Designing a minibinder against the ClpS adapter protein

A surface that mixes hydrophobic and charged side chains poses a double problem: a binder must cover the nonpolar patches closely while leaving the nearby charges with either a partner or access to water. The target here, the ATP-dependent Clp protease adapter protein ClpS from Planctomycetota, presents such a surface. All structures and binding effects below come from computation rather than experiment, and they may be mistaken.

Target sequence: MNDTATRPQTRPKDKPKTDEPKMWRVVLLDDDHHTYEYVMRMMQKLFRHPLERAFKIAQTVDSQGRAVCLVTHKEHAELKRDQIHAFGPDPLMAGCKGAMSAVIEPVWGDDDDDDEPGGGGADN

Starting binder sequence: MSEELKRRVREKFEMVLRLVREGKLSPEEIAEKVTGKFTLEEAREVALYAKEQKKAGRISKREYADLMFILFIVEQNVERELRRLYGEEAVQ

Co-folded model of the target and the binder:
Amino acid sequence: MNDTATRPQTRPKDKPKTDEPKMWRVVLLDDDHHTYEYVMRMMQKLFRHPLERAFKIAQTVDSQGRAVCLVTHKEHAELKRDQIHAFGPDPLMAGCKGAMSAVIEPVWGDDDDDDEPGGGGADN
Amino acid sequence: MSEELKRRVREKFEMVLRLVREGKLSPEEIAEKVTGKFTLEEAREVALYAKEQKKAGRISKREYADLMFILFIVEQNVERELRRLYGEEAVQ
Repeated sequence: MNDTATRPQTRPKDKPKTDEPKMWRVVLLDDDHHTYEYVMRMMQKLFRHPLERAFKIAQTVDSQGRAVCLVTHKEHAELKRDQIHAFGPDPLMAGCKGAMSAVIEPVWGDDDDDDEPGGGGADN
Repeated sequence: MSEELKRRVREKFEMVLRLVREGKLSPEEIAEKVTGKFTLEEAREVALYAKEQKKAGRISKREYADLMFILFIVEQNVERELRRLYGEEAVQ
């Protein structure tokens, strides 16, 4: 059925492309069930981050509860989030039942270039 | 974990922590210095032991992070050597 829309969406059902951000953050969320080794291996394997960046990400998620792994376009960010969710449990942690959690977040305004070398950095 | 392994884990944790606290070597230099003293199992167990020591307040967050970085390098070095000697299935 068509929209009966007294709502903000009085226009055609698709939103204009200019309202959606071009870049998205892949954000890893901390839990107490995964080691530094697990995070660092995941950063190397899924994102091809060099050792120093992998370590900084692990350190940041441990200290702040979350860390940005990559800034990239939406479809790529969704793939990386899904890859994190599929990475499996940490074999070194008794009671670990599965992968870590990740979310994607839109980058609004001027933030999209300064956080990381863009989506091109995943190719190691 | 056997009592013998627990003793080695504590000893190797203290060895690496001392090198971190001395502050004379970079993490990479420490890793190279100590790699030959570790089995793969020991490197992993020392990392777990270090996490317990941080939770107990016996080492700082910075010391813990340095230890994790060093031990990750040690582990990769040991894995590389095992692959070189025995092939990929030697690394579990």

The binder meets the target mainly through its fourth helix, with help from the third. The fourth helix lies across the target's Y36, M40, L51 and F55, beside the charged E37 and R41. Each design is built on and compared with the incumbent, the best design so far, which is initially the starting binder.

1. The binder receives A65->F and E75->Y. A65 rests against the target's F55, while E75 forms a salt bridge with the target's R41 and lies against the like-charged E37. Computed binding goes down. No reliable bound structure emerges, so the new contacts are unknown. Two added aromatic rings may crowd the interface, but neither can be blamed individually.

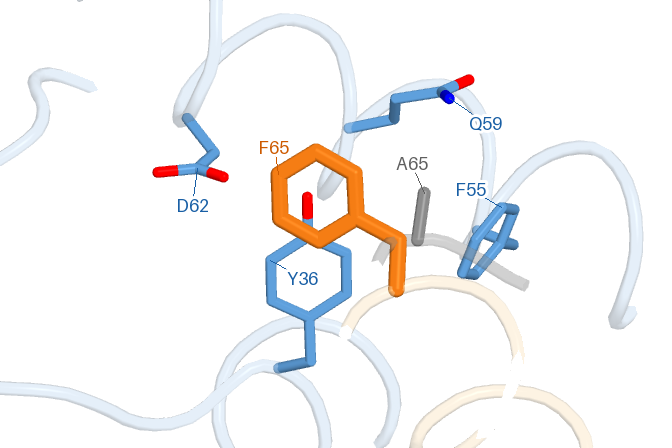
A65->F beside the target's Y36, F55, Q59 and D62, with the old side chain in gray, the new one in orange and target residues in blue. Here and below, any dashes link polar atoms that lie close in one sampled model; some don't hold up in repeat predictions, and the text doesn't count them.

2. The single substitution A65->L enlarges the binder's small contact with the target's F55. It is predicted to be deleterious, and the binder's placement is again uncertain. Leucine is chemically suited to an aromatic neighbor, so the difficulty may be one of fit among the side chains that currently surround it.

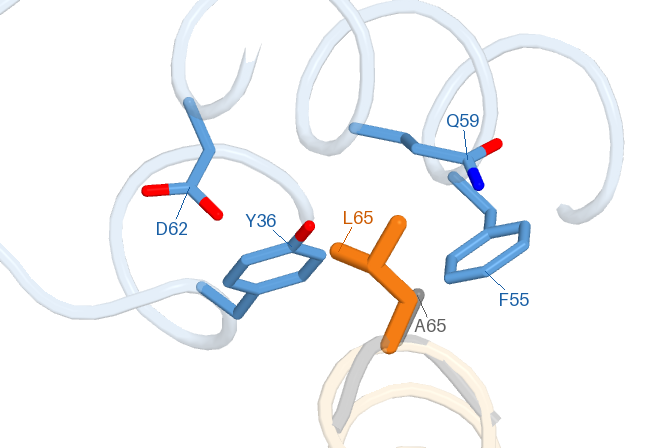
A65->L laid onto the earlier design's pose, with the target's Y36, F55, Q59 and D62.

3. R44->W and E75->H replace two charged binder residues. R44 pairs with the target's E37, touches L92 and sits near the like-charged R41; E75 pairs with that same R41. This design is inferior by the score and yields no dependable model of the complex. Giving up both salt bridges for rigid rings is a plausible cause.

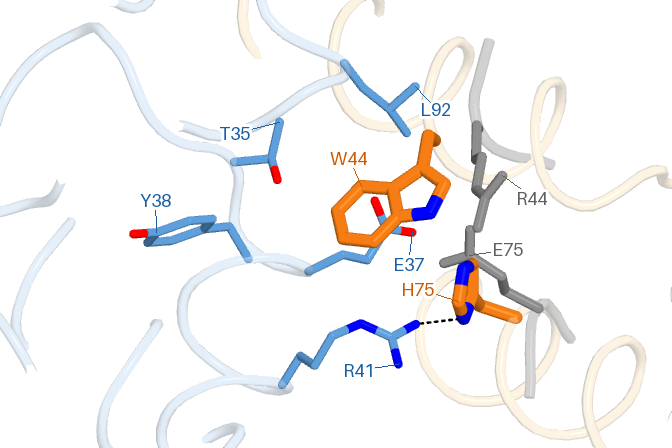
R44->W and E75->H with the target's T35, E37, Y38, R41 and L92.

4. Next come E28->K and M68->Q. The binder's E28, on the second helix, is close to another negative charge, the target's E52, and its M68 lies against the target's Y36. Predicted affinity rises sharply, and the design becomes the incumbent. K28 forms a salt bridge with E52, while Q68 keeps the contact with Y36. Turning repulsion into attraction is an appealing explanation, but glutamine may also suit the partly polar tyrosine, and their contributions cannot be separated.

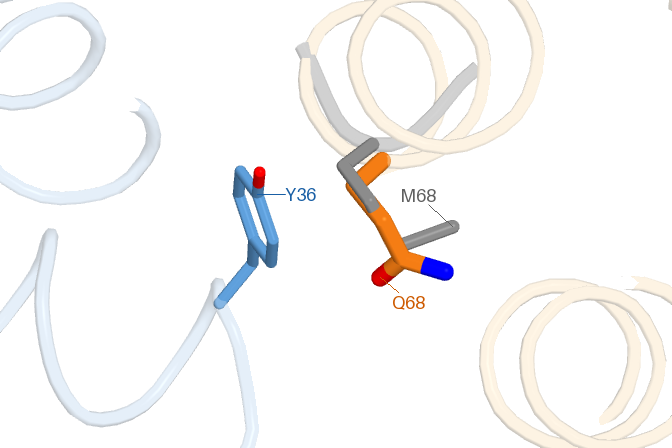
M68->Q next to the target's Y36.

5. The substitutions are K54->R and I73->T. In the incumbent, K54 only grazes the target's D62, and I73 packs against the target's L51. Computed binding falls. R54 gains a salt bridge with D62, but T73 scarcely reaches L51, and the binder's K28 loses its pairing with the target's E52. The new ion pair apparently fails to repay these losses, which include trading a hydrophobic contact for a smaller, polar side chain.

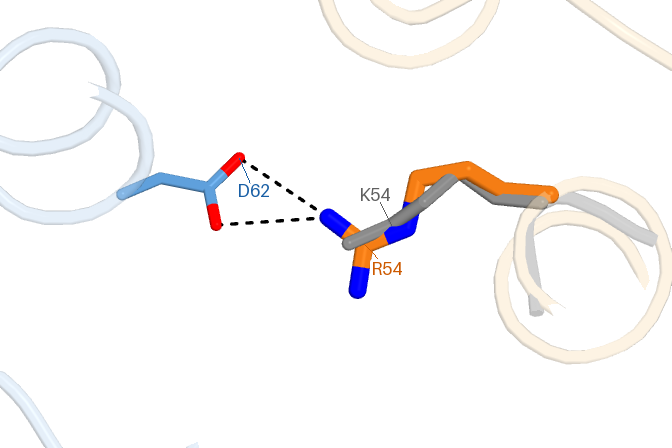
K54->R next to the target's D62.

6. R44->Y is made alone. The binder's arginine at this stage touches the target's L92 and lies near R41, without a steady salt bridge to E37. The substitution is predicted to be strongly deleterious, and no trustworthy binding arrangement is found. Relief from the neighboring positive charge is evidently not enough. A flexible side chain with a nonpolar stem and a cationic tip probably suits the region between the target's L92 and E37 better than a ring does.

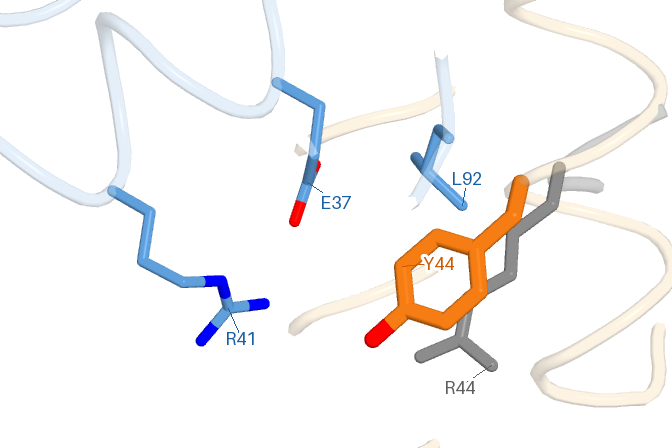
R44->Y with the target's E37, R41 and L92.

7. F69->V and Q76->S shorten two side chains on the fourth helix. F69 covers the target's L51 and F55, and Q76 makes a hydrogen bond to the target's Q44. Predicted affinity falls steeply, leaving the binder without a well-defined position. Valine and serine may be too short to reach these partners, and both favor helices less than the residues they replace. Either could be responsible.

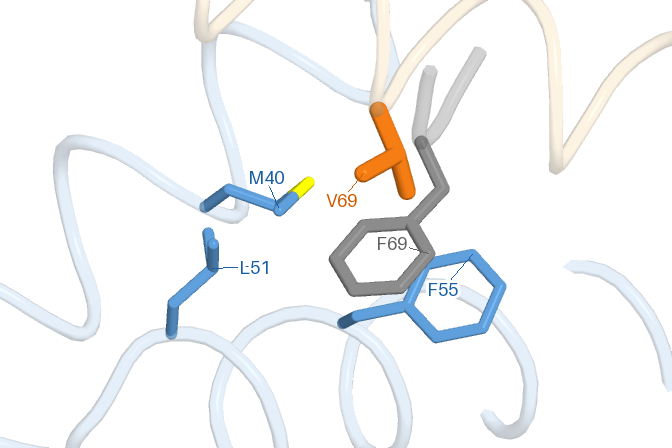
F69->V with the target's M40, L51 and F55.

8. This design combines E45->Q with F69->L. The binder's E45 has no lasting contact with the target, whereas F69 sits on the target's L51 and F55. The result is superior by the score, and both substitutions are carried forward. L69 retains both partners, and Q45 still makes no stable contact. Elsewhere, the binder's L48 settles against the target's L92, and the K28 salt bridge to the target's E52 disappears. Position 69 thus appears to need hydrophobic reach rather than an aromatic ring, although the gain could also come from removing the charge at 45.

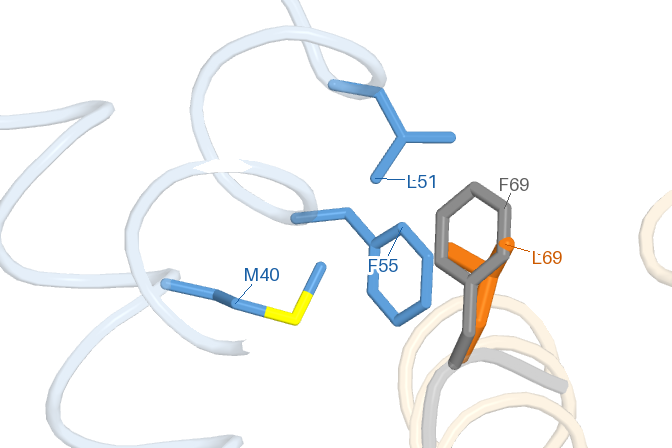
F69->L with the target's M40, L51 and F55.

9. The binder takes L48->Y and A65->R. L48 touches the target's L92, and A65 now contacts the target's F55 and Q59. Computed binding goes down substantially. Y48 reaches both L92 and M93 of the target, R65 keeps the alanine's partners, and the binder's K51 gains a hydrogen bond to the backbone of the target's H34. These added contacts do not explain the loss. One possibility is that R65 brings an unpaired charge into a largely nonpolar spot.

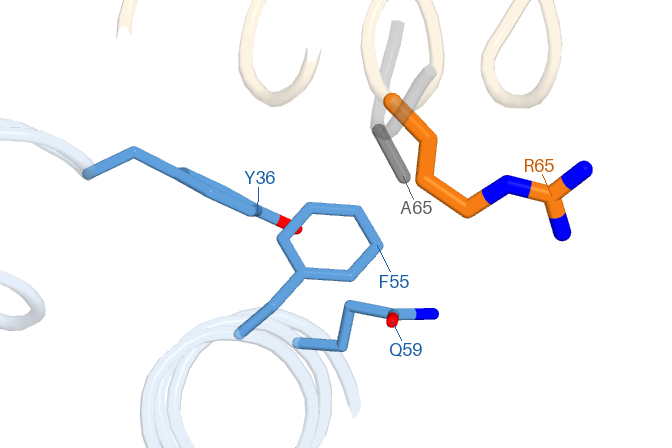
A65->R with the target's Y36, F55 and Q59.

10. A65->L is tried again, now in a binder carrying K28, Q45, Q68 and L69. The alanine lies against the target's F55 and Q59. This time the substitution is predicted to be beneficial, and it joins the incumbent. L65 packs against the target's Y36 and Q59 instead, and the binder's E75 gains contact with the target's E37. The contrast with design 2 shows that the effect depends on background. Replacement of the neighboring M68 and F69 may have made room for leucine.

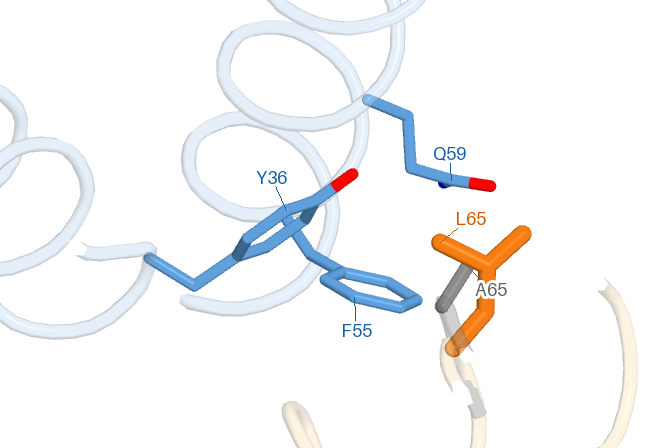
A65->L with the target's Y36, F55 and Q59.

11. L65->E and Q68->Y alter two binder residues that touch the target's Y36, with L65 also contacting Q59. The design is far inferior by the score. E65 touches and hydrogen-bonds to the target's Q59 but no longer covers Y36, while Y68 remains against that ring. A hydrogen bond may be poor compensation for lost nonpolar packing and a partly buried charge. The bulk of Y68 could also contribute.

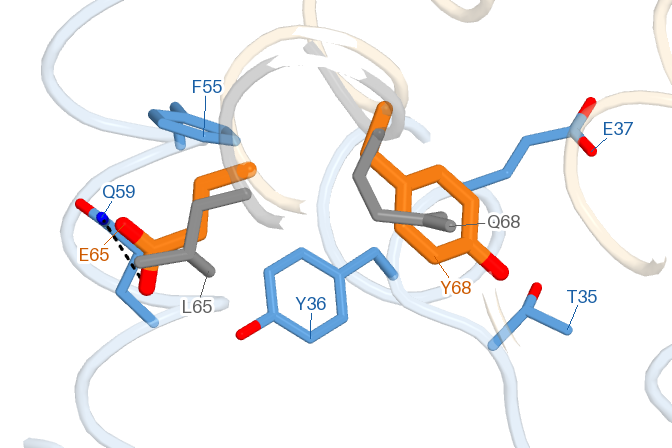
Q68->Y and L65->E with the target's T35, Y36, E37, F55 and Q59.

12. The next pair is K51->E and F72->H. The binder's K51 brushes the target's D32 and M93, while F72 sits centrally among the target's E37, M40, R41, Q44 and L51. Predicted affinity drops markedly. H72 hydrogen-bonds to E37 and Q44 and still touches M40 and L51, but loses R41. E51 has no persistent partner, and the binder's R44 loses the salt bridge to the target's E37 that it has in the incumbent. The smaller, polar ring probably fills this site less well, though placing an acid near the target's D32 may also be costly.

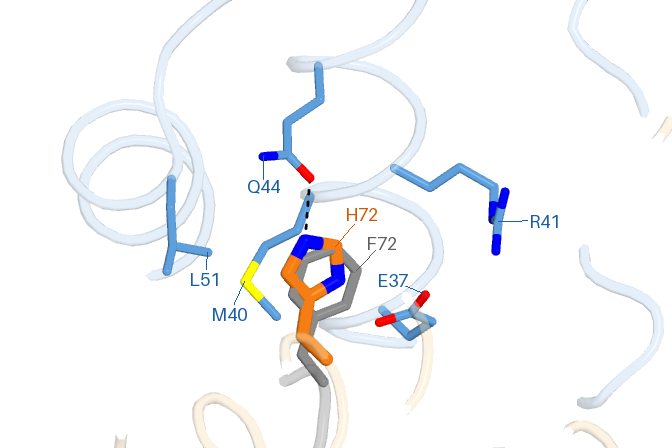
F72->H with the target's E37, M40, R41, Q44 and L51.

13. F72->I accompanies E75->Y. F72 occupies the central site just described, and E75 pairs with the target's R41 while lying against E37. Together they are predicted to be highly deleterious. I72 keeps the target's M40 but otherwise shifts to Y36 and F55, and Y75 touches E37 without a salt bridge. The binder's L65 loses the target's Y36, and L69 and I73 both lose the target's L51. Such widespread change suggests that the helix sits differently, perhaps because hydrophobicity alone cannot replace the shape of phenylalanine.

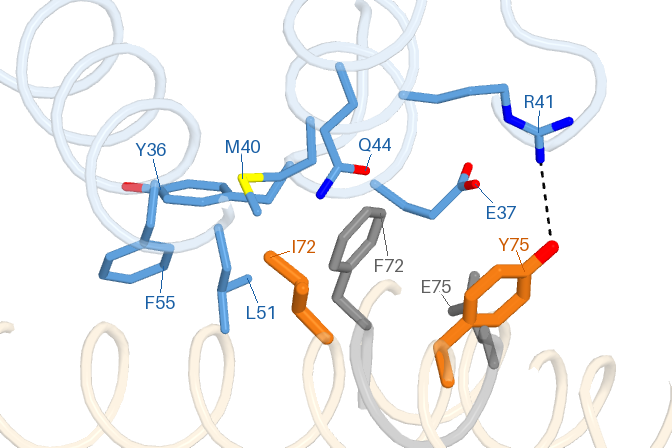
F72->I and E75->Y with the target's Y36, E37, M40, R41, Q44, L51 and F55.

14. Here the substitutions are R44->L and E79->D. The binder's R44 pairs with the target's E37 and touches L92; E79 pairs with the target's R41 and lies near E37. Computed binding goes down a long way, and the complex cannot be modelled with confidence. Leucine cannot form the first salt bridge, and the shorter aspartate may not reach the second. Every design lacking R44 has lost its defined placement, although only design 6 isolates that position.

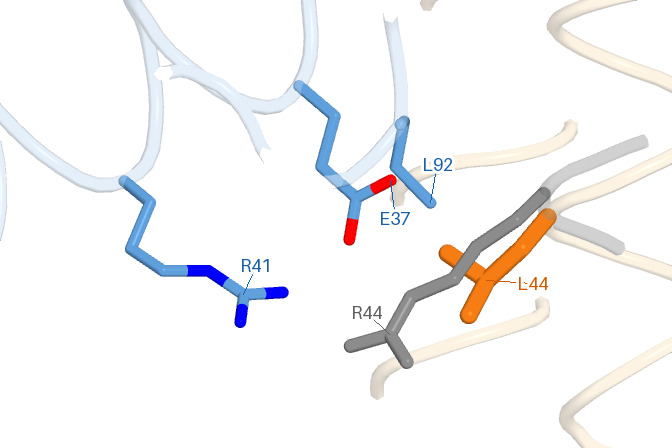
R44->L with the target's E37, R41 and L92.

15. K61->R is paired with E75->I. The binder's K61 makes slight contact with the target's S63, and E75 bridges to the target's R41 at the price of lying against E37. Predicted affinity rises, and this design replaces the incumbent. R61 lightly touches the target's Q59 and S63, while I75 packs against E37. Removing repulsion may outweigh losing a salt bridge, especially as the binder's E79 still pairs with R41. Tyrosine and histidine also removed this charge in designs that fared worse, so side-chain shape or the accompanying substitutions probably matter too.

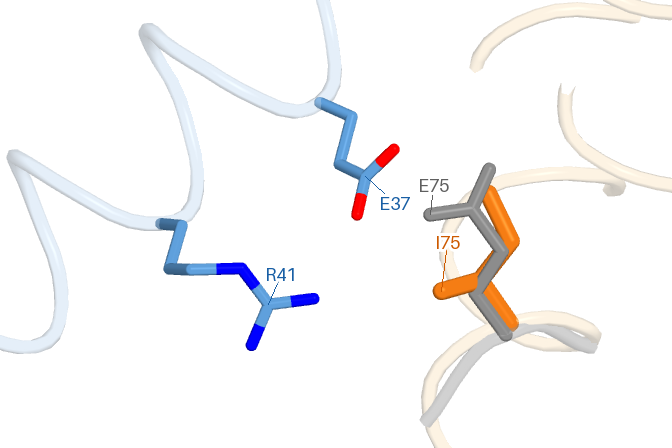
E75->I with the target's E37 and R41.

16. L48->I changes the branching of a binder residue that now only skims the target's T35, L92 and M93. The substitution is predicted to be neutral, and the incumbent stands. I48 keeps just a faint contact with L92, consistent with a peripheral position that tolerates either isomer.

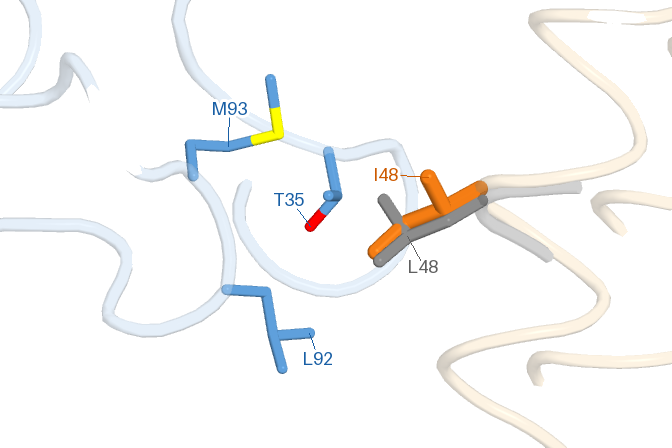
L48->I with the target's T35, L92 and M93.

The best design overall is design 15, which carries E28->K, E45->Q, K61->R, A65->L, M68->Q, F69->L and E75->I. It is far superior to the starting binder by the score, and its interface is predicted with confidence.

Final binder sequence: MSEELKRRVREKFEMVLRLVREGKLSPKEIAEKVTGKFTLEEARQVALYAKEQKKAGRISRREYLDLQLILFIVIQNVERELRRLYGEEAVQ

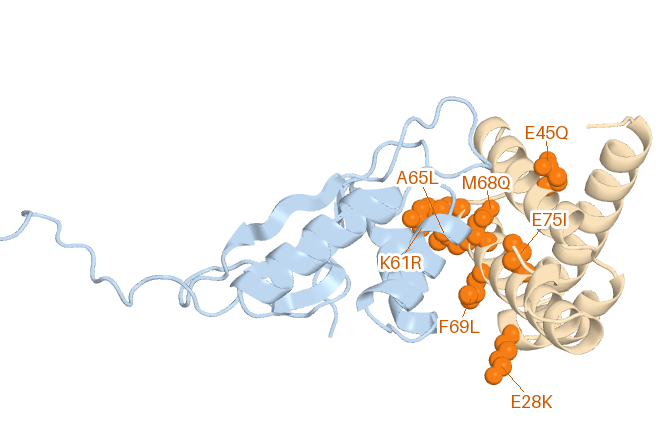
The final complex, with the target in pale blue, the binder in pale orange and side chains that differ from the start as orange spheres.

For this target, the predictions favor a helix with a closely fitted hydrophobic center. Phenylalanine at binder position 72 covers the target's M40 and its neighbors, while L69 and I73 meet the target's L51, with L69 also reaching F55. The binder's Y64, L65 and Q68 gather around the target's Y36, although leucine at 65 helps only in a suitable background.

Around this center, the predictions favor long polar side chains: the binder's R44 for the target's E37 and L92, Q76 for the target's Q44, and E79 for the target's R41. Near the target's acids, the preferred design has isoleucine at 75 and lysine at 28 in place of glutamates, though neither substitution is tested alone and the K28 salt bridge does not persist.

The predictions argue against replacing R44 or F72, putting a charge at 65, shortening 69 to valine or 73 to threonine, and adding rings at 65 or 75. Most of these warnings rest on paired substitutions and are therefore tentative. Across the designs, a new hydrogen bond or salt bridge does not improve computed binding when it comes with a loss of hydrophobic packing.